# Mutating a nanobody against a Rheinheimera glutathione peroxidase

This site on glutathione peroxidase from Rheinheimera posed a problem of mixed chemistry. Hydrophobic side chains lay beside acidic ones, and the surrounding loops carried arginine, lysine and proline. A binder had to cover the nonpolar surface while compensating polar groups for the water they lost. Every structure described here, and every gain or loss in affinity, is a computed estimate and not a measurement.

Target sequence: MNDTVKNDTARPELPDRLSVNPRSKHYVAAIFEHDIGIKLNGKERFDVEEYCISEGWVKVAAAKALDRRGQPLLMTLKGTVEAFYR

Starting nanobody: EVQLQASGGGFVQPGGSLRLSCAASGATGGLLSAGWFRQAPGKEREFVSAIRLKMSSIHYYADSVKGRFTISRDNSKNTVYLQMNSLRAEDTATYYCAWSKDYLDEDDADYWGQGTQVTVSS

Residues are numbered sequentially along each chain, not by an antibody scheme. In the starting model, the binder's CDR2 loop placed Met55 among target Val20, Ile36, Ile38, Val48, Glu49 and Tyr51, while binder Arg52 formed a salt bridge with that glutamate. Each variant was made from the template, meaning the best design up to that point.

## K54S, S56Y, S57A

These mutations fell in CDR2, where Lys54 hydrogen-bonded to the backbone of target Phe32, and Ser56 and Ser57 to that of target Phe46. Ser56 also bonded to target Glu49. Predicted affinity was far lower, and the template was kept. No reliable binding pose emerged, perhaps because tyrosine was too bulky for a position so near the target backbone.

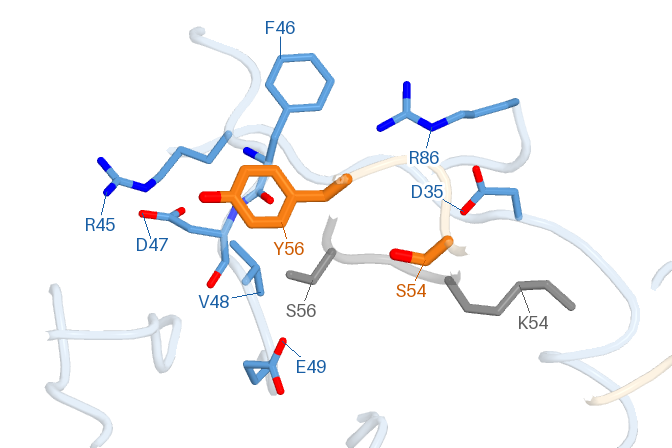
S56Y and K54S laid onto the template's pose near target Asp35, Phe46 and Glu49, with old side chains gray, new ones orange and target residues blue. In every panel, a dashed line is a polar contact in that particular model; the description keeps to bonds found in a majority of the models.

## K54N, Y103V

Binder Lys54, which rested on target Phe32, was mutated along with Tyr103 in CDR3. The tyrosine lay against target Val20, Asn21, Gly70 and Gln71 and hydrogen-bonded to Glu49. The pair was predicted to be severely damaging. The nanobody docked differently, with Asn54 bonded to the backbone of target Phe46 and Val103 lacking a lasting partner. Valine probably could not span the space the ring had filled.

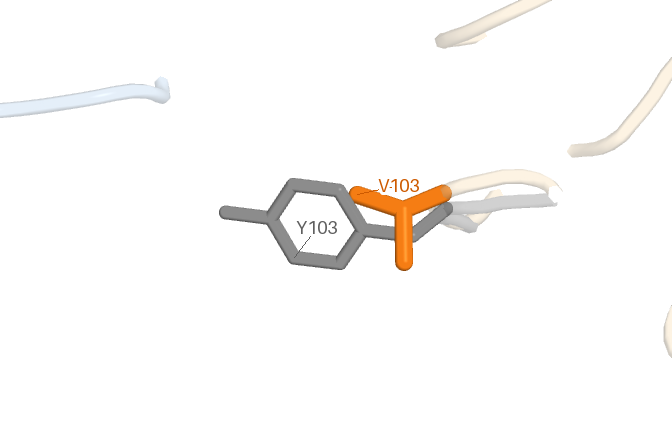
Y103V, with the template laid onto the variant's pose and no target residue near enough to draw.

## K54M, D102E, Y103Q

Lys54 and Tyr103 were changed again, now with CDR3 Asp102, which touched target Pro22 and formed a salt bridge with Arg23. This variant also had much lower predicted affinity. In a different pose, Met54 met target Asp47 and Glu49, while neither new CDR3 residue held a contact. Keeping the negative charge at 102 was not enough to preserve the salt bridge in this combination.

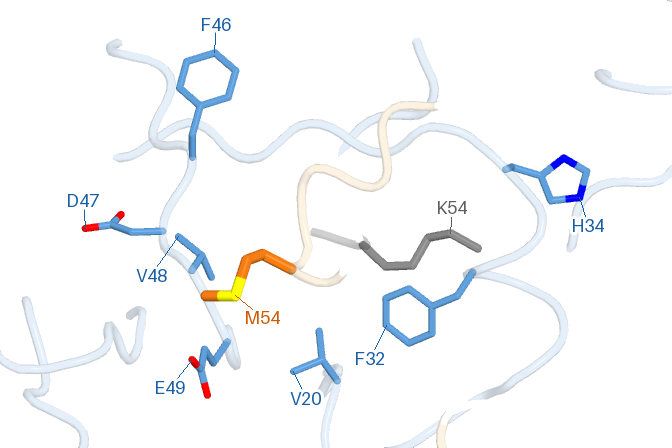
K54M among target Phe32, Asp47 and Glu49.

## S56G, H59F

In CDR2, Ser56 linked target Phe46 and Glu49, whereas His59 had no consistent partner. Replacing both was predicted to be very damaging, and the complex could not be modelled with confidence. Losing the serine hydroxyl and loosening the loop with glycine seemed the likelier cause, although H59F could not be excluded.

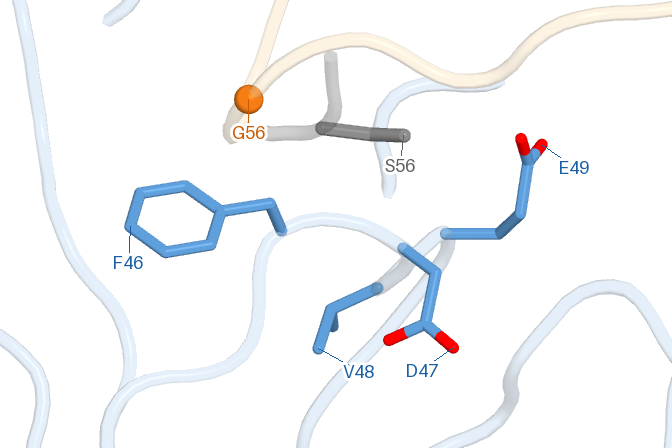
S56G beside target Phe46, Asp47, Val48 and Glu49.

## G30R, L32V, L53M

In CDR1, Gly30 grazed target Phe32 and Glu33, and Leu32 covered target Val20 and Pro22. CDR2 Leu53 just reached target Asp35. The mutations left predicted affinity far lower. Arg30 found target Tyr27 and binder Asn75 bonded to target Asp35, but Val32 and Met53 made no stable contact. Binder Met55, Tyr60 and Tyr103 also lost interactions. Valine may have been too short for the patch that leucine had covered.

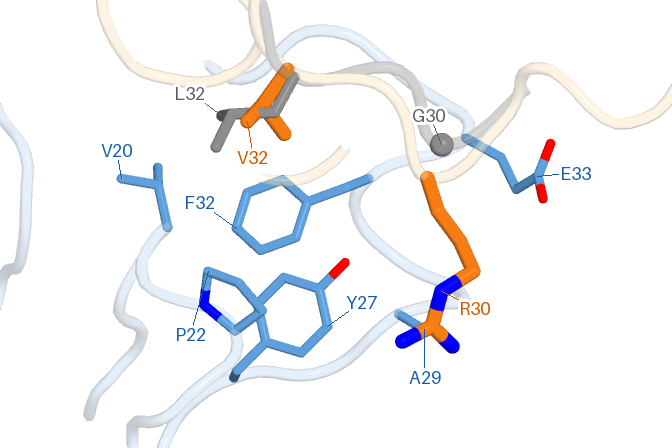
G30R and L32V with target Val20, Pro22, Tyr27 and Phe32.

## G30T, S57D

Binder Gly30 sat lightly against target Phe32 and Glu33, and Ser57 paired its backbone with target Phe46. The prediction was a much lower affinity. Thr30 leaned on target Glu33 and Asp57 kept the pairing, while binder Met55 gained target Phe32 but lost its backbone bond to Asp35. These contacts did not readily explain so large a loss, though an added carboxylate near target Asp47 may have been repelled.

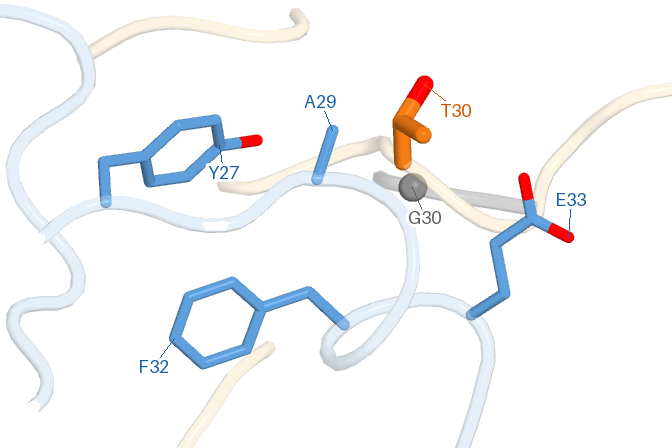
G30T near target Tyr27, Ala29, Phe32 and Glu33.

## D102M, Y103R, L104R

This CDR3 stretch held the salt bridge from Asp102 to target Arg23 and the hydrogen bond from Tyr103 to target Glu49, while Leu104 skimmed target Arg69 and Gly70. Rewriting it was predicted to be highly damaging. The pose shifted, bringing Met102 onto target Gln71 and Arg103 onto target Leu66 and Pro72, and leaving Arg104 unengaged. Added positive charge plausibly suited these arginine-bearing target loops poorly.

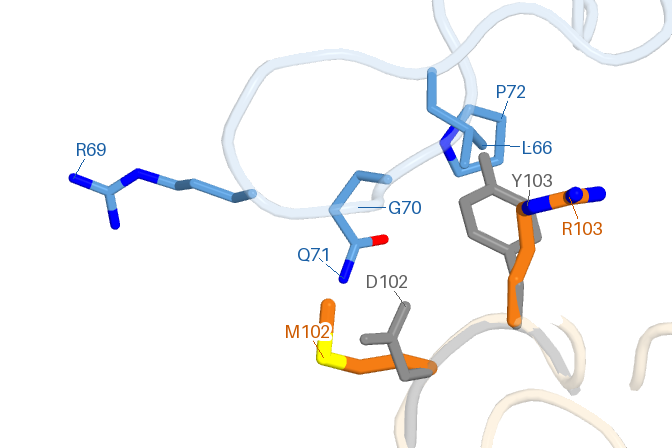
Y103R and D102M near target Leu66, Gln71 and Pro72, with the template laid onto the variant's pose.

## G29R, L32I, D105A

In CDR1, Gly29 brushed target Glu33 and Leu32 lay on target Val20 and Pro22. CDR3 Asp105 rested against target Arg69. Predicted affinity was higher, and this variant replaced the starting design as the template.

Arg29 lay along target Glu33, hydrogen-bonding to its backbone and to His34, while Ile32 and Ala105 kept their predecessors' partners. Binder Lys54 added a bond to the backbone of target His34 and a salt bridge with Asp35, although Met55 and Ile58 gave up some contacts. Arginine's reach toward an acidic edge offered a likely explanation, but its contribution was not isolated.

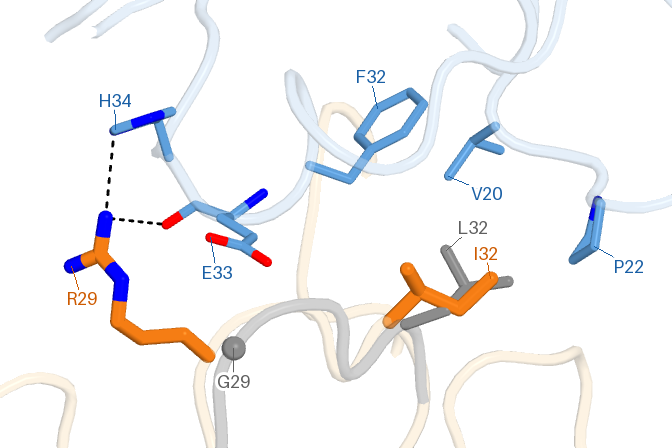
L32I and G29R with target Val20, Pro22, Glu33 and His34.

## K54N, S57T

Binder Lys54 now engaged target Asp35 and the backbones of Phe32 and His34, and Ser57 still paired with target Phe46. The two mutations were predicted to be advantageous, and both entered the template.

Asn54 hydrogen-bonded to the target backbone at Phe32, His34 and Ile36, and Thr57 preserved the pairing. Framework Lys77 took over the salt bridge with target Asp35, while binder Arg29 lost its bond to the Glu33 backbone and Ile32 left target Pro22. A short amide that both donates and accepts hydrogen bonds probably suited this exposed backbone. The earlier loss with K54N may therefore have come from Y103V, though the template also differed.

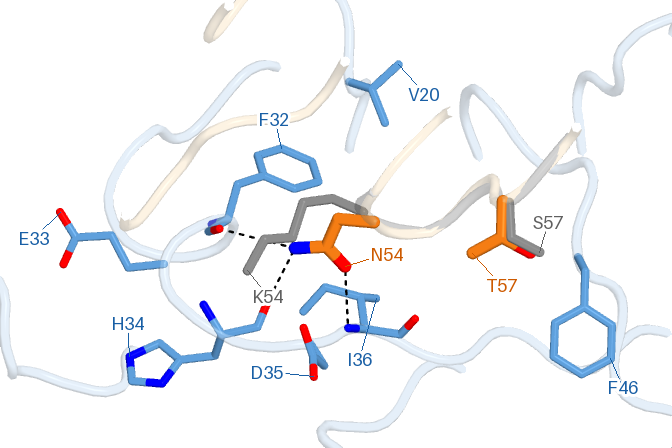
K54N and S57T with target Phe32, His34, Ile36 and Phe46.

## N54D, Y103M

Asn54 held the target backbone, while Tyr103 contacted target Asn21, Gly70, Gln71 and Pro72 and bonded to Glu49. With both replaced, predicted affinity was far lower. The binder adopted another pose, in which Asp54 only grazed target Val20 and Met103 had no firm contact. Neither new side chain normally donates a hydrogen bond, which may have released both loops.

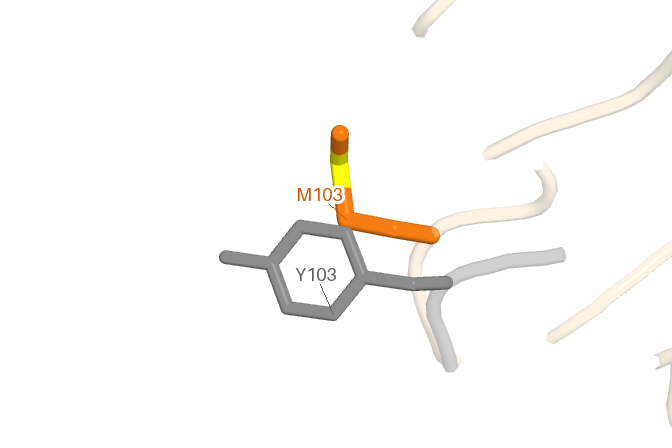
Y103M, with the template superposed on the variant's pose and no target residue within drawing range.

## I32H, K101W, Y103N

Binder Ile32 touched target Val20, CDR3 Lys101 lay at the fringe of target Pro22 and Tyr27, and Tyr103 reached from target Glu49 to Pro72. This set was predicted to be strongly damaging. In the rearranged complex, His32 met target Asp47, Trp101 met target Lys64, and Asn103 found no steady partner. As with glutamine, polarity without the ring appeared insufficient at 103.

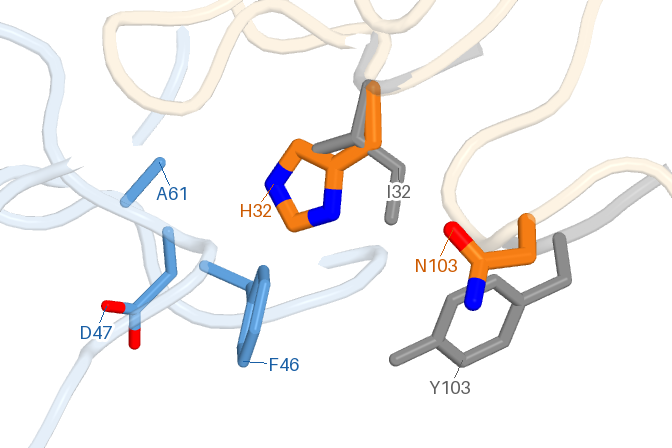
Y103N and I32H with target Phe46, Asp47 and Ala61, the template being laid onto the variant's pose.

## N54D, S56D

Aspartate replaced both Asn54, the partner of the target backbone around His34, and Ser56, which touched target Asp47 and bonded to Glu49. Much lower predicted affinity followed, with no dependable pose. The new carboxylates would have faced backbone carbonyls and acidic side chains, so repulsion was a reasonable inference.

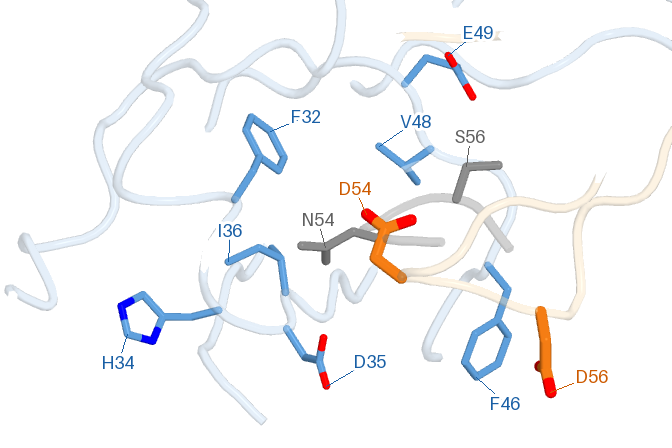
N54D and S56D laid onto the template's pose near target Phe32, Asp35 and Glu49.

## G30K, H59E, Y103H

Gly30 made only glancing contact with target Phe32 and Glu33, as did His59 with target Lys64, whereas Tyr103 was closely engaged. Together the mutations were predicted to be very damaging. Lys30 reached target Tyr27, and Glu59 stayed marginal. His103 retained target Gly70, Gln71 and Pro72 but lost Asn21 and Glu49, suggesting that a smaller ring could cover the loop without matching the reach of tyrosine's hydroxyl.

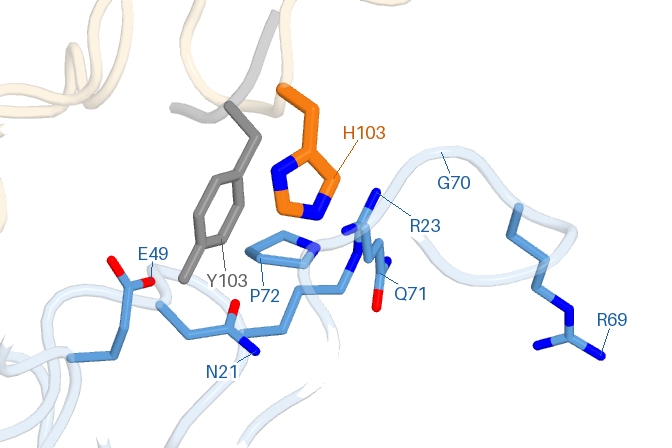
Y103H among target Asn21, Glu49, Gly70, Gln71 and Pro72.

## H59K, L104F

Both binder positions were peripheral, with His59 near target Lys64 and Leu104 near target Arg69 and Gly70. Predicted affinity came out far lower. Lys59 held no contact, Phe104 remained at the margin, and binder Ile32 lost target Val20. Repulsion between the lysines was possible, but the contacts left the size of the loss unexplained.

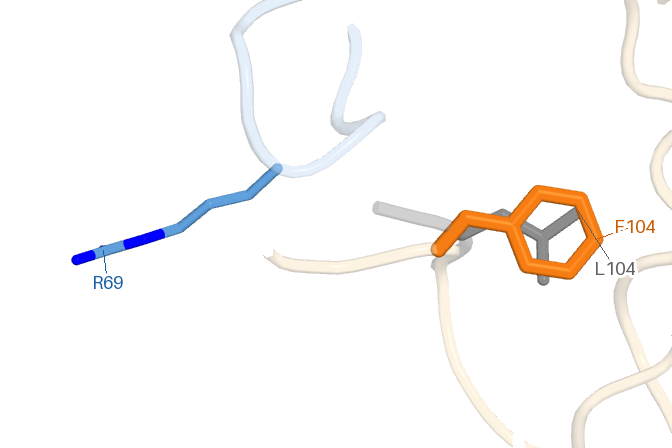
L104F beside target Arg69.

## R29V, S56G, L104Q

Arg29 lay on target Glu33, Ser56 engaged target Asp47 and Glu49, and Leu104 skirted target Arg69 and Gly70. Their replacement was predicted to be severely damaging, and no trustworthy pose was found. The earlier S56G variant had behaved alike with a different companion mutation, which pointed to the missing serine.

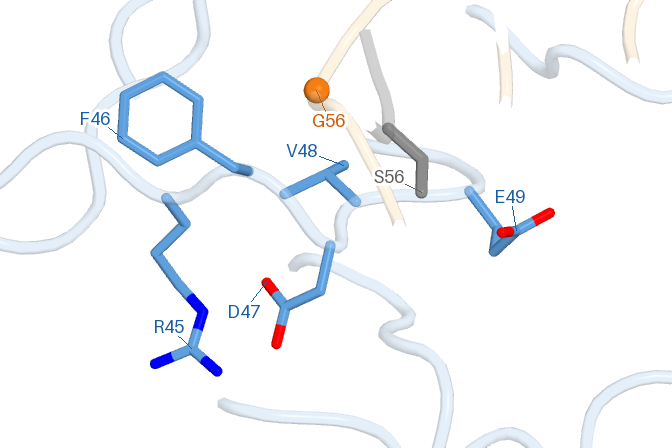
S56G near target Arg45, Phe46, Asp47 and Glu49.

## R29S, H59R

This variant shortened Arg29, which rested on target Glu33, and lengthened His59, which hardly reached target Lys64. Its predicted affinity was much lower, so the template stood. Ser29 still touched target Glu33, Arg59 had no regular partner, and binder Ile32 and Ser56 exchanged contacts for neighbouring ones. Removing a positive charge near a glutamate and adding one near a lysine could each have contributed.

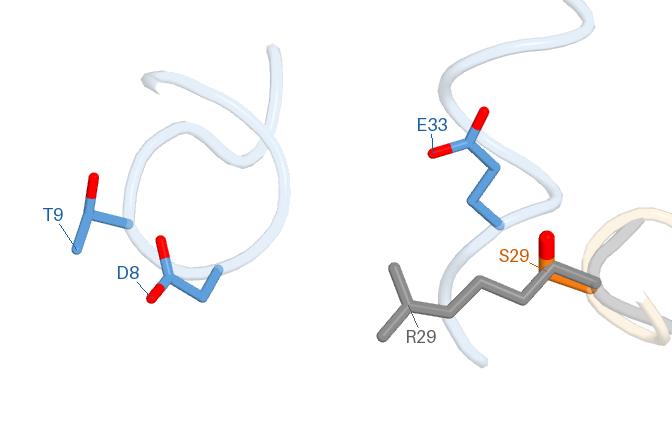
R29S with target Asp8, Thr9 and Glu33.

## The resulting design

The best design carried G29R, L32I, K54N, S57T and D105A. Its predicted affinity was far higher than that of the starting nanobody, and its interface was modelled with confidence.

Final sequence: EVQLQASGGGFVQPGGSLRLSCAASGATRGLISAGWFRQAPGKEREFVSAIRLNMSTIHYYADSVKGRFTISRDNSKNTVYLQMNSLRAEDTATYYCAWSKDYLAEDDADYWGQGTQVTVSS

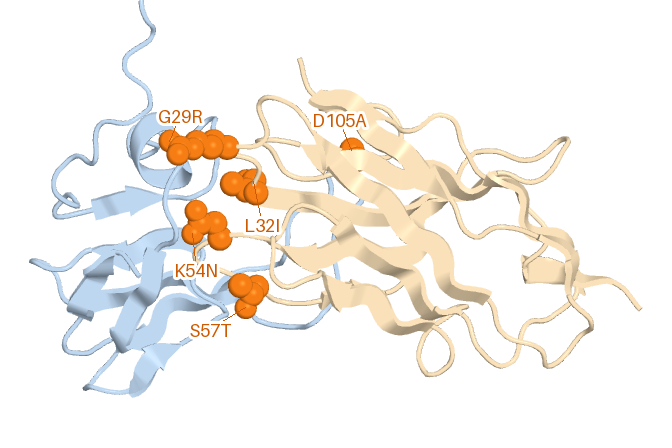
The whole final complex, with the target pale blue, the binder pale orange and side chains that differ from the start as orange spheres.

## What this target wants from a binder

The predictions favored a hydrophobic centre at binder Met55, with Arg52, Ser56 and Tyr103 supplying polar partners for target Glu49. Position 56 appeared to need a small hydroxyl side chain, and 103 a hydroxyl-bearing aromatic ring. Binder Asp102 paired with target Arg23, and framework Phe47 and Tyr60 covered target Leu66. Those framework residues, Arg52 and Met55 were never mutated, so their roles rested on modelled contacts alone.

Around this core, the favored combinations placed a neutral amide at 54 against the target backbone, arginine at 29 beside target Glu33, isoleucine at 32 on target Val20, threonine at 57 and alanine at 105.

The predictions disfavored every variant that replaced binder Ser56 or Tyr103, put an acidic residue into CDR2, or altered the lightly engaged Gly30, His59 or Leu104. Because mutations always came in groups, these preferences were firmer for the combinations than for any single residue.